# Fitting a nanobody to a mixed surface on a DUF1858 protein

A surface that mixes hydrocarbon with charges of both signs poses a chemical problem. A binder must bury the nonpolar side chains while leaving each charged group with either water or a partner. The site considered here, on the helices and loops of a bacterial DUF1858 domain-containing protein, is such a surface. All structures and binding effects described below are computed, and none is measured.

Target sequence: MRERITLDINLKELLEKYPETKEILWDYGLGKLEEEDLLDIVADKLTLKGFFRLMELDEEDQGKLWMEIQNLIRELEDSSWKEKN

Starting nanobody: QVQLQESGGGLVQPGGSLRLSCAASGSMSNFKLAGWYRQAPGKQREPVAISILGYDDTYAEPVKGRFTISRDNAQNKVYLQMNSLKPEDTAVYYCWLLSPRRLGSSWGQGTQVTVSS

Computed backbone of the complex, before any changes:
């Protein structure tokens, strides 16, 4: 069964499951939180959608980041599927 | 730009209480993430209490149950109520907030808290 990721995923869960997403989000506030020792606190409490709201990202940036995250996950899952076959 | 001023520090005996206050001013008065940090002599600045609007407050383990962060959004103030103070709480305390759209942060100049017998 294929796991589906939505904007309601817990941010910490997203970053642990798909560490590559850290780079995608870095310049949109995640890096600043890390530099201030707040990333663990924020990621534990917020969903991905909650992170977008915390950083007050406009609709264009939210859509871009969500698409990039979904494309990354799809690419990683295709590699996993190919290894099973 | 938000400007921050801390106040309320001082000298207090172990077991005492202090209430720190942080006044935020400037063109941006709505902030979603604010906090109190402290820096003790010879140590790195560390988060003590963090407020994320819409979420439960977060506290460092050494201060849980003794410190309370609160907000007065109408007056753009953030407070730290410090009870049952210990010598280990001696530090300069800083107010901090995040300015989301510019990804910038604002720090105050700090207020000294000294807990000694």

Numbering is sequential along each chain and follows no antibody scheme. In the starting model, the binder's CDR1 loop meets the target's Arg53, Leu54 and Glu56. CDR2 lies against the target's Leu38, Ile41, Val42, Lys45 and Leu46, while CDR3 and the framework reach its Glu36, Leu38, Met55 and Glu56.

All mutations are in the binder. Each variant is built from and compared with the working design, the best so far, which is initially the starting nanobody.

## Asp56Thr, Asp57Pro and Pro100Ala

Together these mutations are predicted to be neutral. In CDR2, Thr56 keeps the backbone hydrogen bond to the target's Lys45 and adds another, while position 57 still only grazes that lysine. In CDR3, Ala100 covers the target's Met55 and Glu56 as proline does. The binder's Leu33 loses its packing on target Leu54, possibly offsetting any gain. The working design is unchanged.

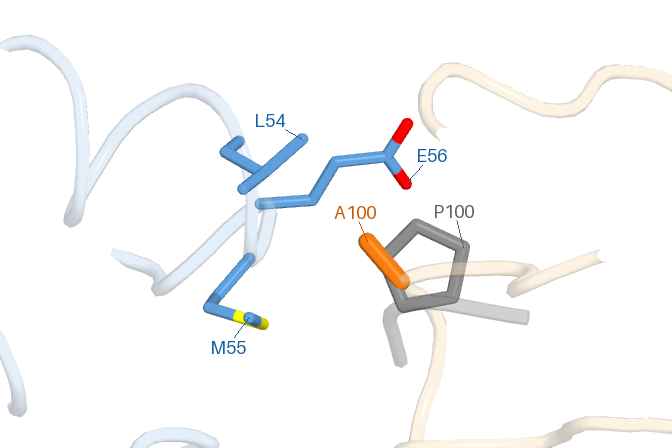
Pro100Ala, with the old side chain in gray, the new one in orange and target Leu54, Met55 and Glu56 in blue. In every panel, a dashed line is a polar contact in that particular model; the description keeps to bonds found in a majority of the models.

## Leu33Ile and Ile52Ala

This variant is predicted to bind far more weakly and is discarded. In the working design, CDR1's Leu33 rests on target Leu54, and CDR2's Ile52 on target Val42 and Leu46. The variant has no reliable bound structure, but shifting one side chain's branch and truncating the other may spoil both nonpolar fits.

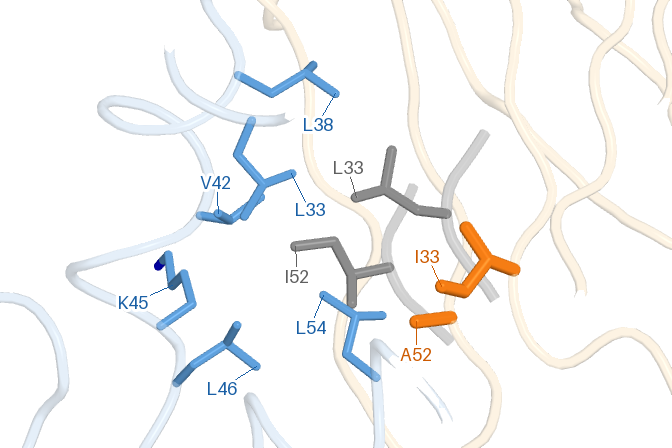
Leu33Ile and Ile52Ala near target Val42, Leu46 and Leu54.

## Ile50Arg and Arg101Leu

Predicted binding is much weaker, and the model cannot place the binder with confidence. Arg101 in CDR3 has no stable contact to lose, whereas Ile50 in CDR2 lies against target Leu38 and Ile41. Forcing a charge onto that hydrocarbon is the likelier cost.

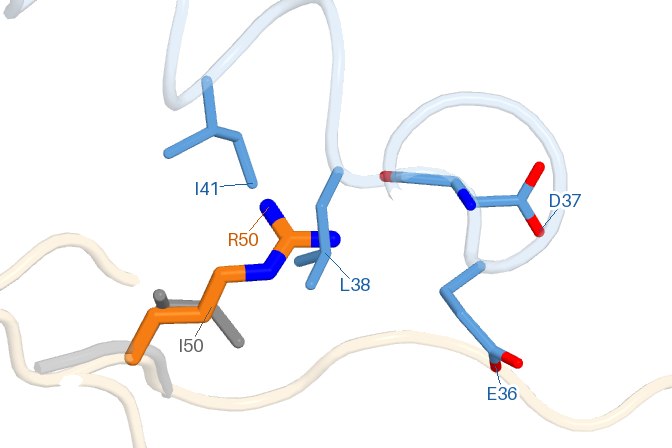
Ile50Arg, with the variant laid onto the earlier design's pose, near target Glu36, Asp37, Leu38 and Ile41.

## Ile50Gly, Tyr55Leu and Arg101Lys

The combination is predicted to be strongly deleterious, with no dependable pose. Glycine removes the side chain covering target Leu38 and Ile41, and leucine replaces the CDR2 ring lying on target Lys45 and Leu46. These seem more consequential than the conservative exchange at position 101.

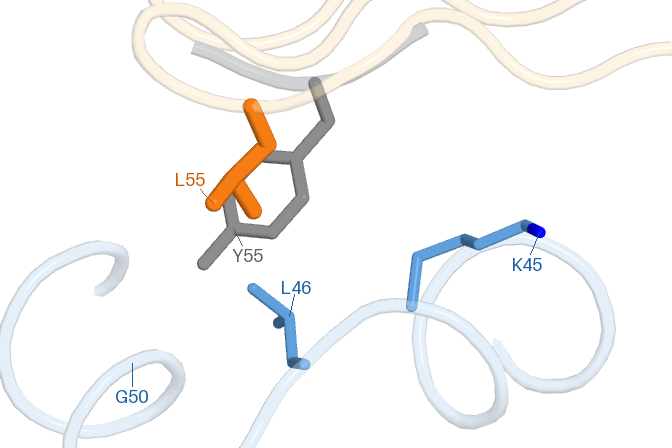
Tyr55Leu beside target Lys45, Leu46 and Gly50.

## Leu33Glu and Leu103His

This pair is far inferior by the score and leaves the binding geometry uncertain. Glutamate puts a carboxylate, which is costly to dehydrate, where leucine meets target Leu54. CDR3's Leu103 only brushes the target around Asp27 to Gly29, so it is the lesser suspect.

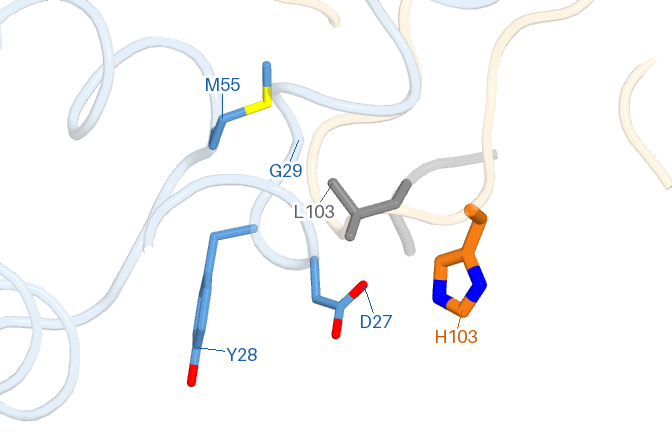
Leu103His near target Asp27, Tyr28, Gly29 and Met55.

## Tyr55Val and Leu98Phe

Predicted binding is essentially unchanged. Val55 keeps contact with target Lys45 but not Leu46, and CDR3's Phe98 packs on target Lys32 instead of Met55. The binder's framework Pro47 gains target Asp37 and Leu38, while its Ile52 loses Leu46. Gains and losses apparently balance, and the variant is not adopted.

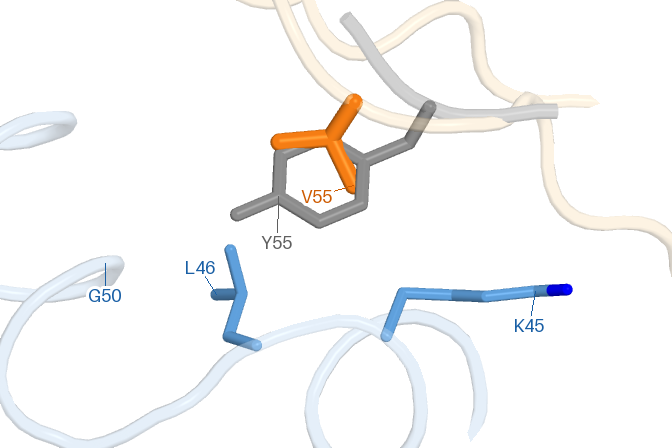
Tyr55Val beside target Lys45, Leu46 and Gly50.

## Asp57Leu and Pro100Phe

The variant is predicted to bind more weakly. Leu57 remains peripheral, while Phe100 spreads across the target's Lys32, Leu33, Leu54 and Met55. Meanwhile, the binder's Ile52 and Tyr55 both lose target Leu46, and Tyr55 also leaves Lys45. A large ring in CDR3 may win local contact at the expense of CDR2's fit.

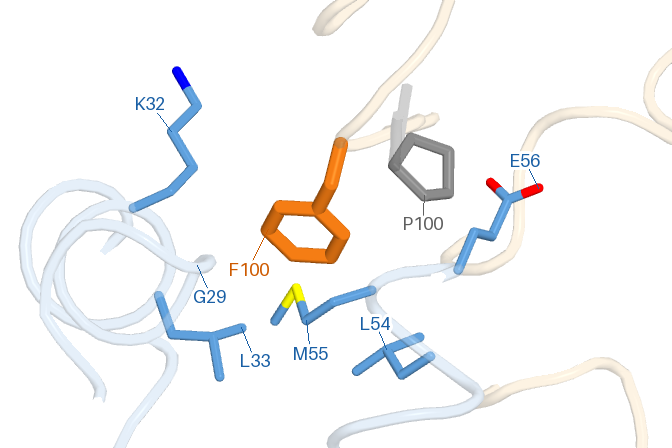
Pro100Phe among target Lys32, Leu33, Leu54, Met55 and Glu56.

## Ile52Trp, Thr58Asp and Pro100Asp

These mutations are predicted to be highly deleterious, and no credible pose emerges. Tryptophan may crowd target Val42 and Leu46. One aspartate replaces the CDR2 threonine on nonpolar target Ile41, and the other sits where proline meets Met55 and acidic Glu56. Any of the three could be responsible.

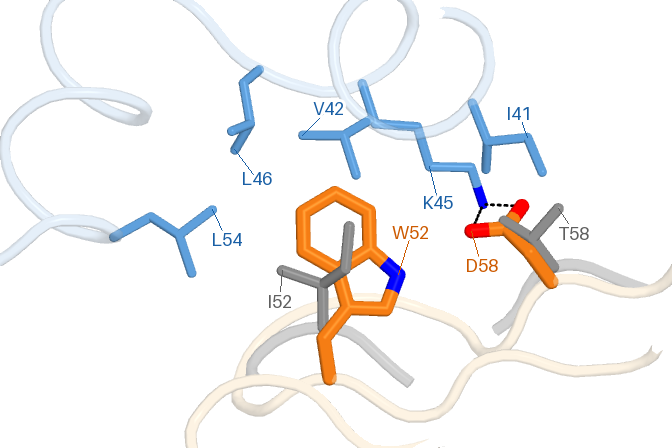
Ile52Trp and Thr58Asp near target Ile41, Val42, Lys45 and Leu46.

## Thr58Ser and Leu98Val

By the score, this variant is inferior. Ser58 trades target Ile41 for Lys45, and the shorter Val98 no longer reaches target Met55. The binder's framework Arg45 gains a salt bridge to target Glu36, which apparently cannot repay the lost nonpolar contact.

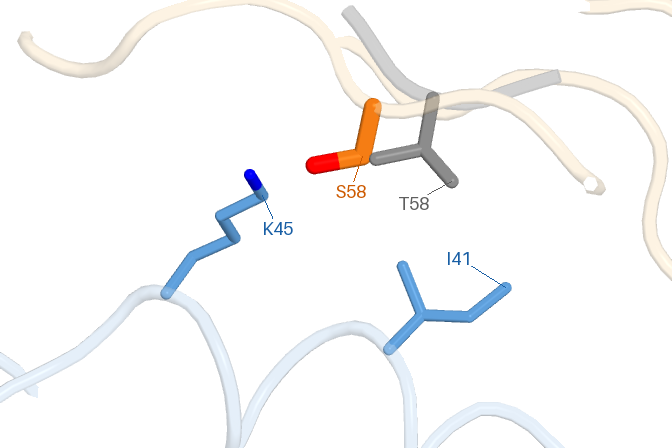
Thr58Ser beside target Ile41 and Lys45.

## Ile52Phe, Tyr55Met and Pro100Trp

Much weaker binding is predicted, without a trustworthy structure. Rings replace the compact side chains facing target Val42 and Met55, while a flexible chain replaces the tyrosine on target Leu46. Crowding is a reasonable explanation but cannot be assigned to one position.

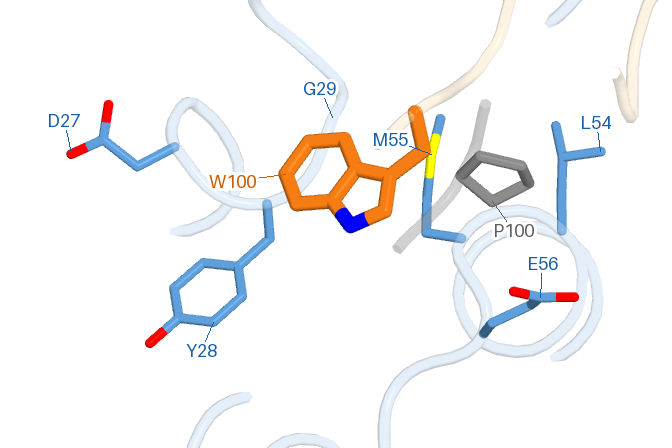
Pro100Trp near target Leu54, Met55 and Glu56.

## Ile52Val and Tyr55His

The pair is predicted to bind far more weakly, and its placement is unresolved. Valine shortens the side chain on target Val42 and Leu46, and histidine offers Leu46 a smaller, more polar ring. Both larger and smaller replacements for Ile52 accompany large losses, suggesting a close fit, although none is tested alone.

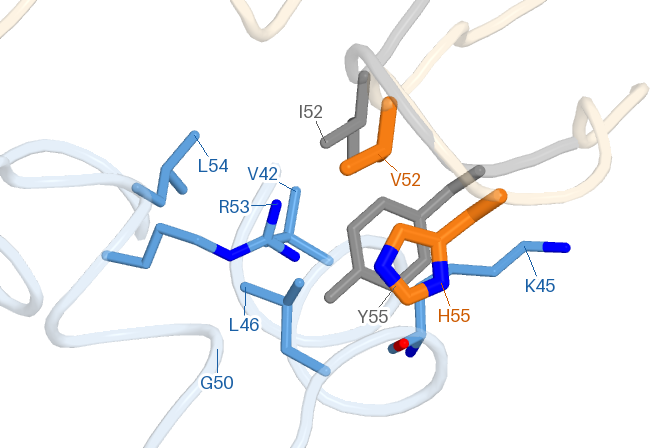
Tyr55His and Ile52Val near target Val42, Lys45, Leu46 and Leu54.

## Met28Asn and Asp56Trp

Predicted binding is weaker. Position 28 in CDR1 makes no lasting contact as either residue. Trp56 packs on target Lys45 and Leu46 but gives up the backbone hydrogen bond, and the binder's Lys32 and Leu33 both lose their packing on target Leu54. The added bulk may unseat the binder. The starting nanobody remains the working design.

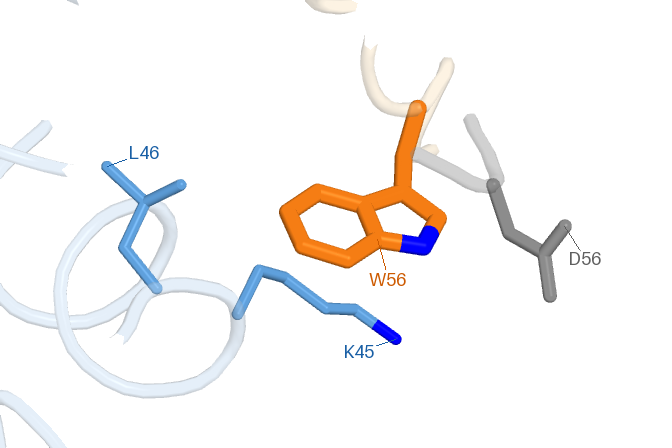
Asp56Trp against target Lys45 and Leu46.

## Lys32Arg, Asp56Thr and Arg101Pro

This variant is predicted to bind more tightly. The binder's Arg32 preserves the salt bridge to target Glu56 and the packing on Leu54, and it packs on Arg53 in place of a hydrogen bond to that residue's backbone. Thr56 again adds a hydrogen bond to target Lys45. Pro101 only skims target Met55 and Glu56 but may stiffen CDR3. No mutation can be credited individually, and all three enter the working design.

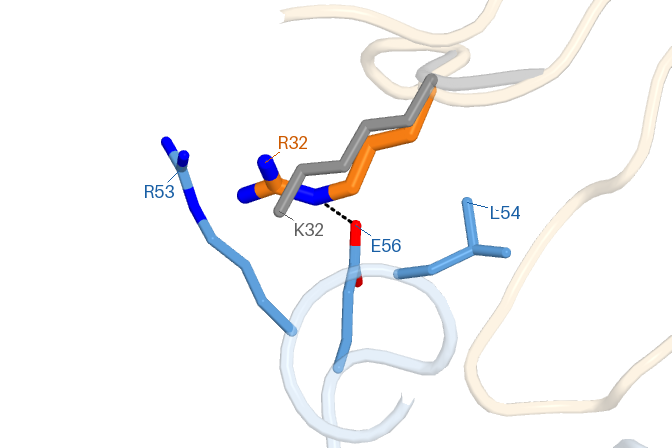
Lys32Arg beside target Arg53, Leu54 and Glu56.

## Thr58Ala and Pro100Ala

The pair is predicted to be beneficial. Ala58 contacts target Ile41, Val42 and Lys45, where threonine packs only on Ile41, and Ala100 retains target Met55 and Glu56. The binder's Arg32 gains a hydrogen bond to the backbone of target Arg53, although Ile50 loses target Ile41 and Ile52 trades Leu46 for Lys45. A small, nonpolar side chain at 58 may let the target helix settle closer, but its effect is not isolated. Both mutations are carried forward.

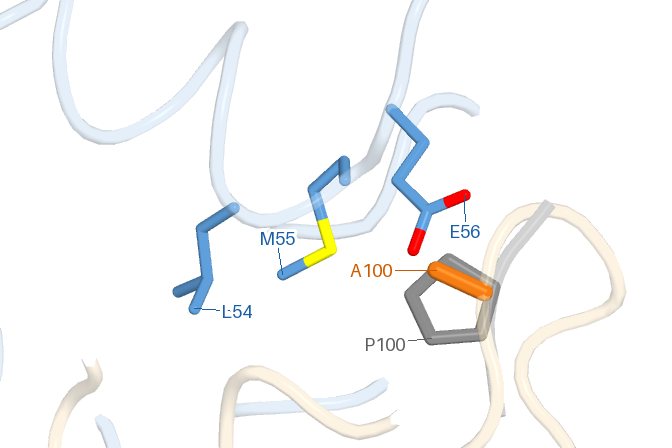
Pro100Ala beside target Leu54, Met55 and Glu56.

## Arg102Gln and Ser105Asp

These CDR3 mutations are predicted to be neutral and are not kept. Position 102 has no persistent contact before or after. Ser105 hydrogen-bonds to target Glu36, whereas Asp105 forms a salt bridge with target Lys32 but sits near Glu36's like charge. Attraction and repulsion plausibly cancel.

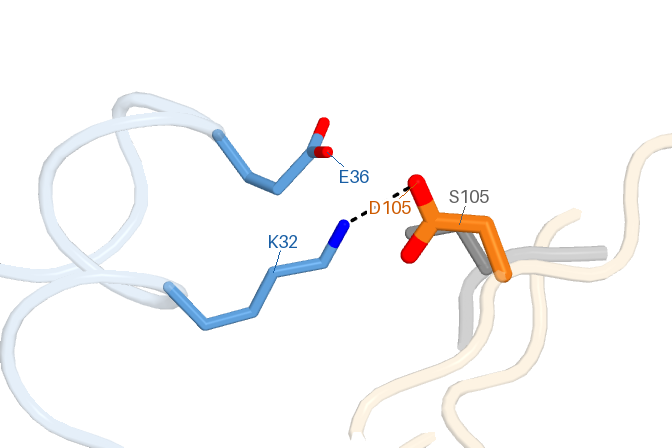
Ser105Asp near target Lys32 and Glu36.

## Asn30Tyr and Arg32Ile

The variant is about equal to the working design by the score and is set aside. In CDR1, Tyr30 loses asparagine's faint contact with target Glu56. Ile32 surrenders the salt bridge and hydrogen bond, but avoids the like charge of target Arg53 and packs on Leu54 and Met55. The binder's Tyr55 also gains a hydrogen bond to the backbone of target Gly50. These gains seem to compensate for the lost charge pair.

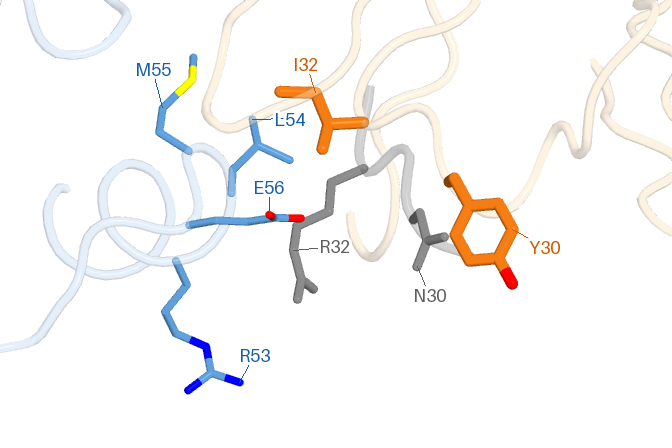
Arg32Ile and Asn30Tyr near target Arg53, Leu54, Met55 and Glu56.

## Arg32Leu and Ala100Arg

Here predicted binding is weaker. Unlike isoleucine, Leu32 makes only glancing contact with target Leu54 and Glu56, so it loses arginine's polar bonds without replacing them. Arg100 takes over the salt bridge to target Glu56 but abandons Met55. Relocating the charge pair appears not to cover the lost packing.

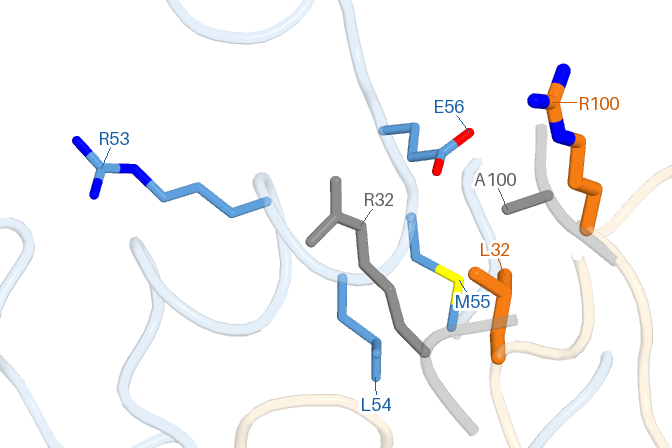
Arg32Leu and Ala100Arg near target Arg53, Leu54, Met55 and Glu56.

## Met28Ile, Pro101Arg and Ser105Asp

This combination is predicted to be deleterious. Ile28 stays clear of the target, Arg101 forms a salt bridge with target Glu56, and Asp105 again pairs with target Lys32 close to Glu36. The contacts do not readily explain the loss, though removing proline may loosen CDR3.

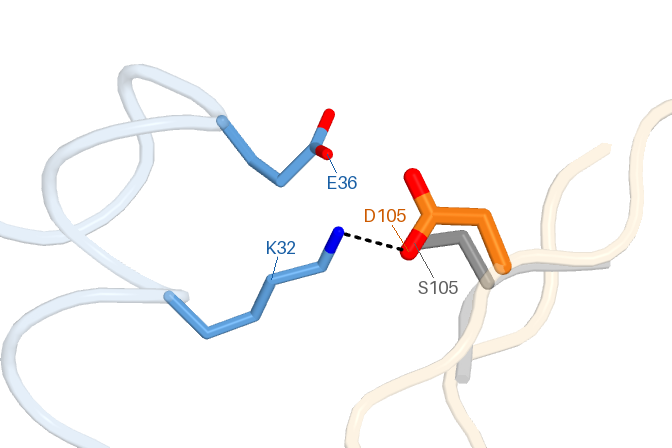
Ser105Asp near target Lys32 and Glu36.

## The resulting design

The best design carries Lys32Arg, Asp56Thr, Thr58Ala, Pro100Ala and Arg101Pro. It is predicted to bind far more tightly than the starting nanobody, and its interface is modelled with confidence.

Final sequence: QVQLQESGGGLVQPGGSLRLSCAASGSMSNFRLAGWYRQAPGKQREPVAISILGYTDAYAEPVKGRFTISRDNAQNKVYLQMNSLKPEDTAVYYCWLLSAPRLGSSWGQGTQVTVSS

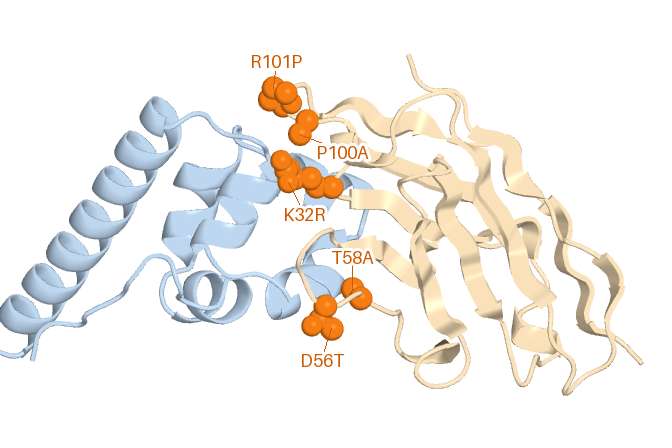
The whole final complex, with the target in pale blue, the binder in pale orange and side chains that differ from the start as orange spheres.

## What this target wants from a binder

The predictions favor closely fitted nonpolar contact. The binder's Leu33 covers target Leu54, Ile50 covers Leu38, and Ile52 meets Val42 and Lys45. Every variant altering one of these three fares much worse, though always with other mutations present. The binder's Tyr37, Pro47 and Trp96 complete the packing around target Leu38.

Compact residues are favored at binder positions 56, 58 and 100: threonine against target Lys45, alanine against Ile41 and Val42, and alanine against Met55 and Glu56. Proline at 101 accompanies a predicted gain. Binder position 32 suits arginine, which pairs with target Glu56, or a well-packed isoleucine. Tyr55 and Leu98 allow some variation, since valine and phenylalanine, respectively, are tolerated together.

The predictions disfavor charges on the nonpolar patches, large rings at binder positions 52, 56 and 100, and shortening Ile50 or Ile52. Extra salt bridges at the rim bring no predicted gain in the variants that form them, so preserving the nonpolar fit comes first.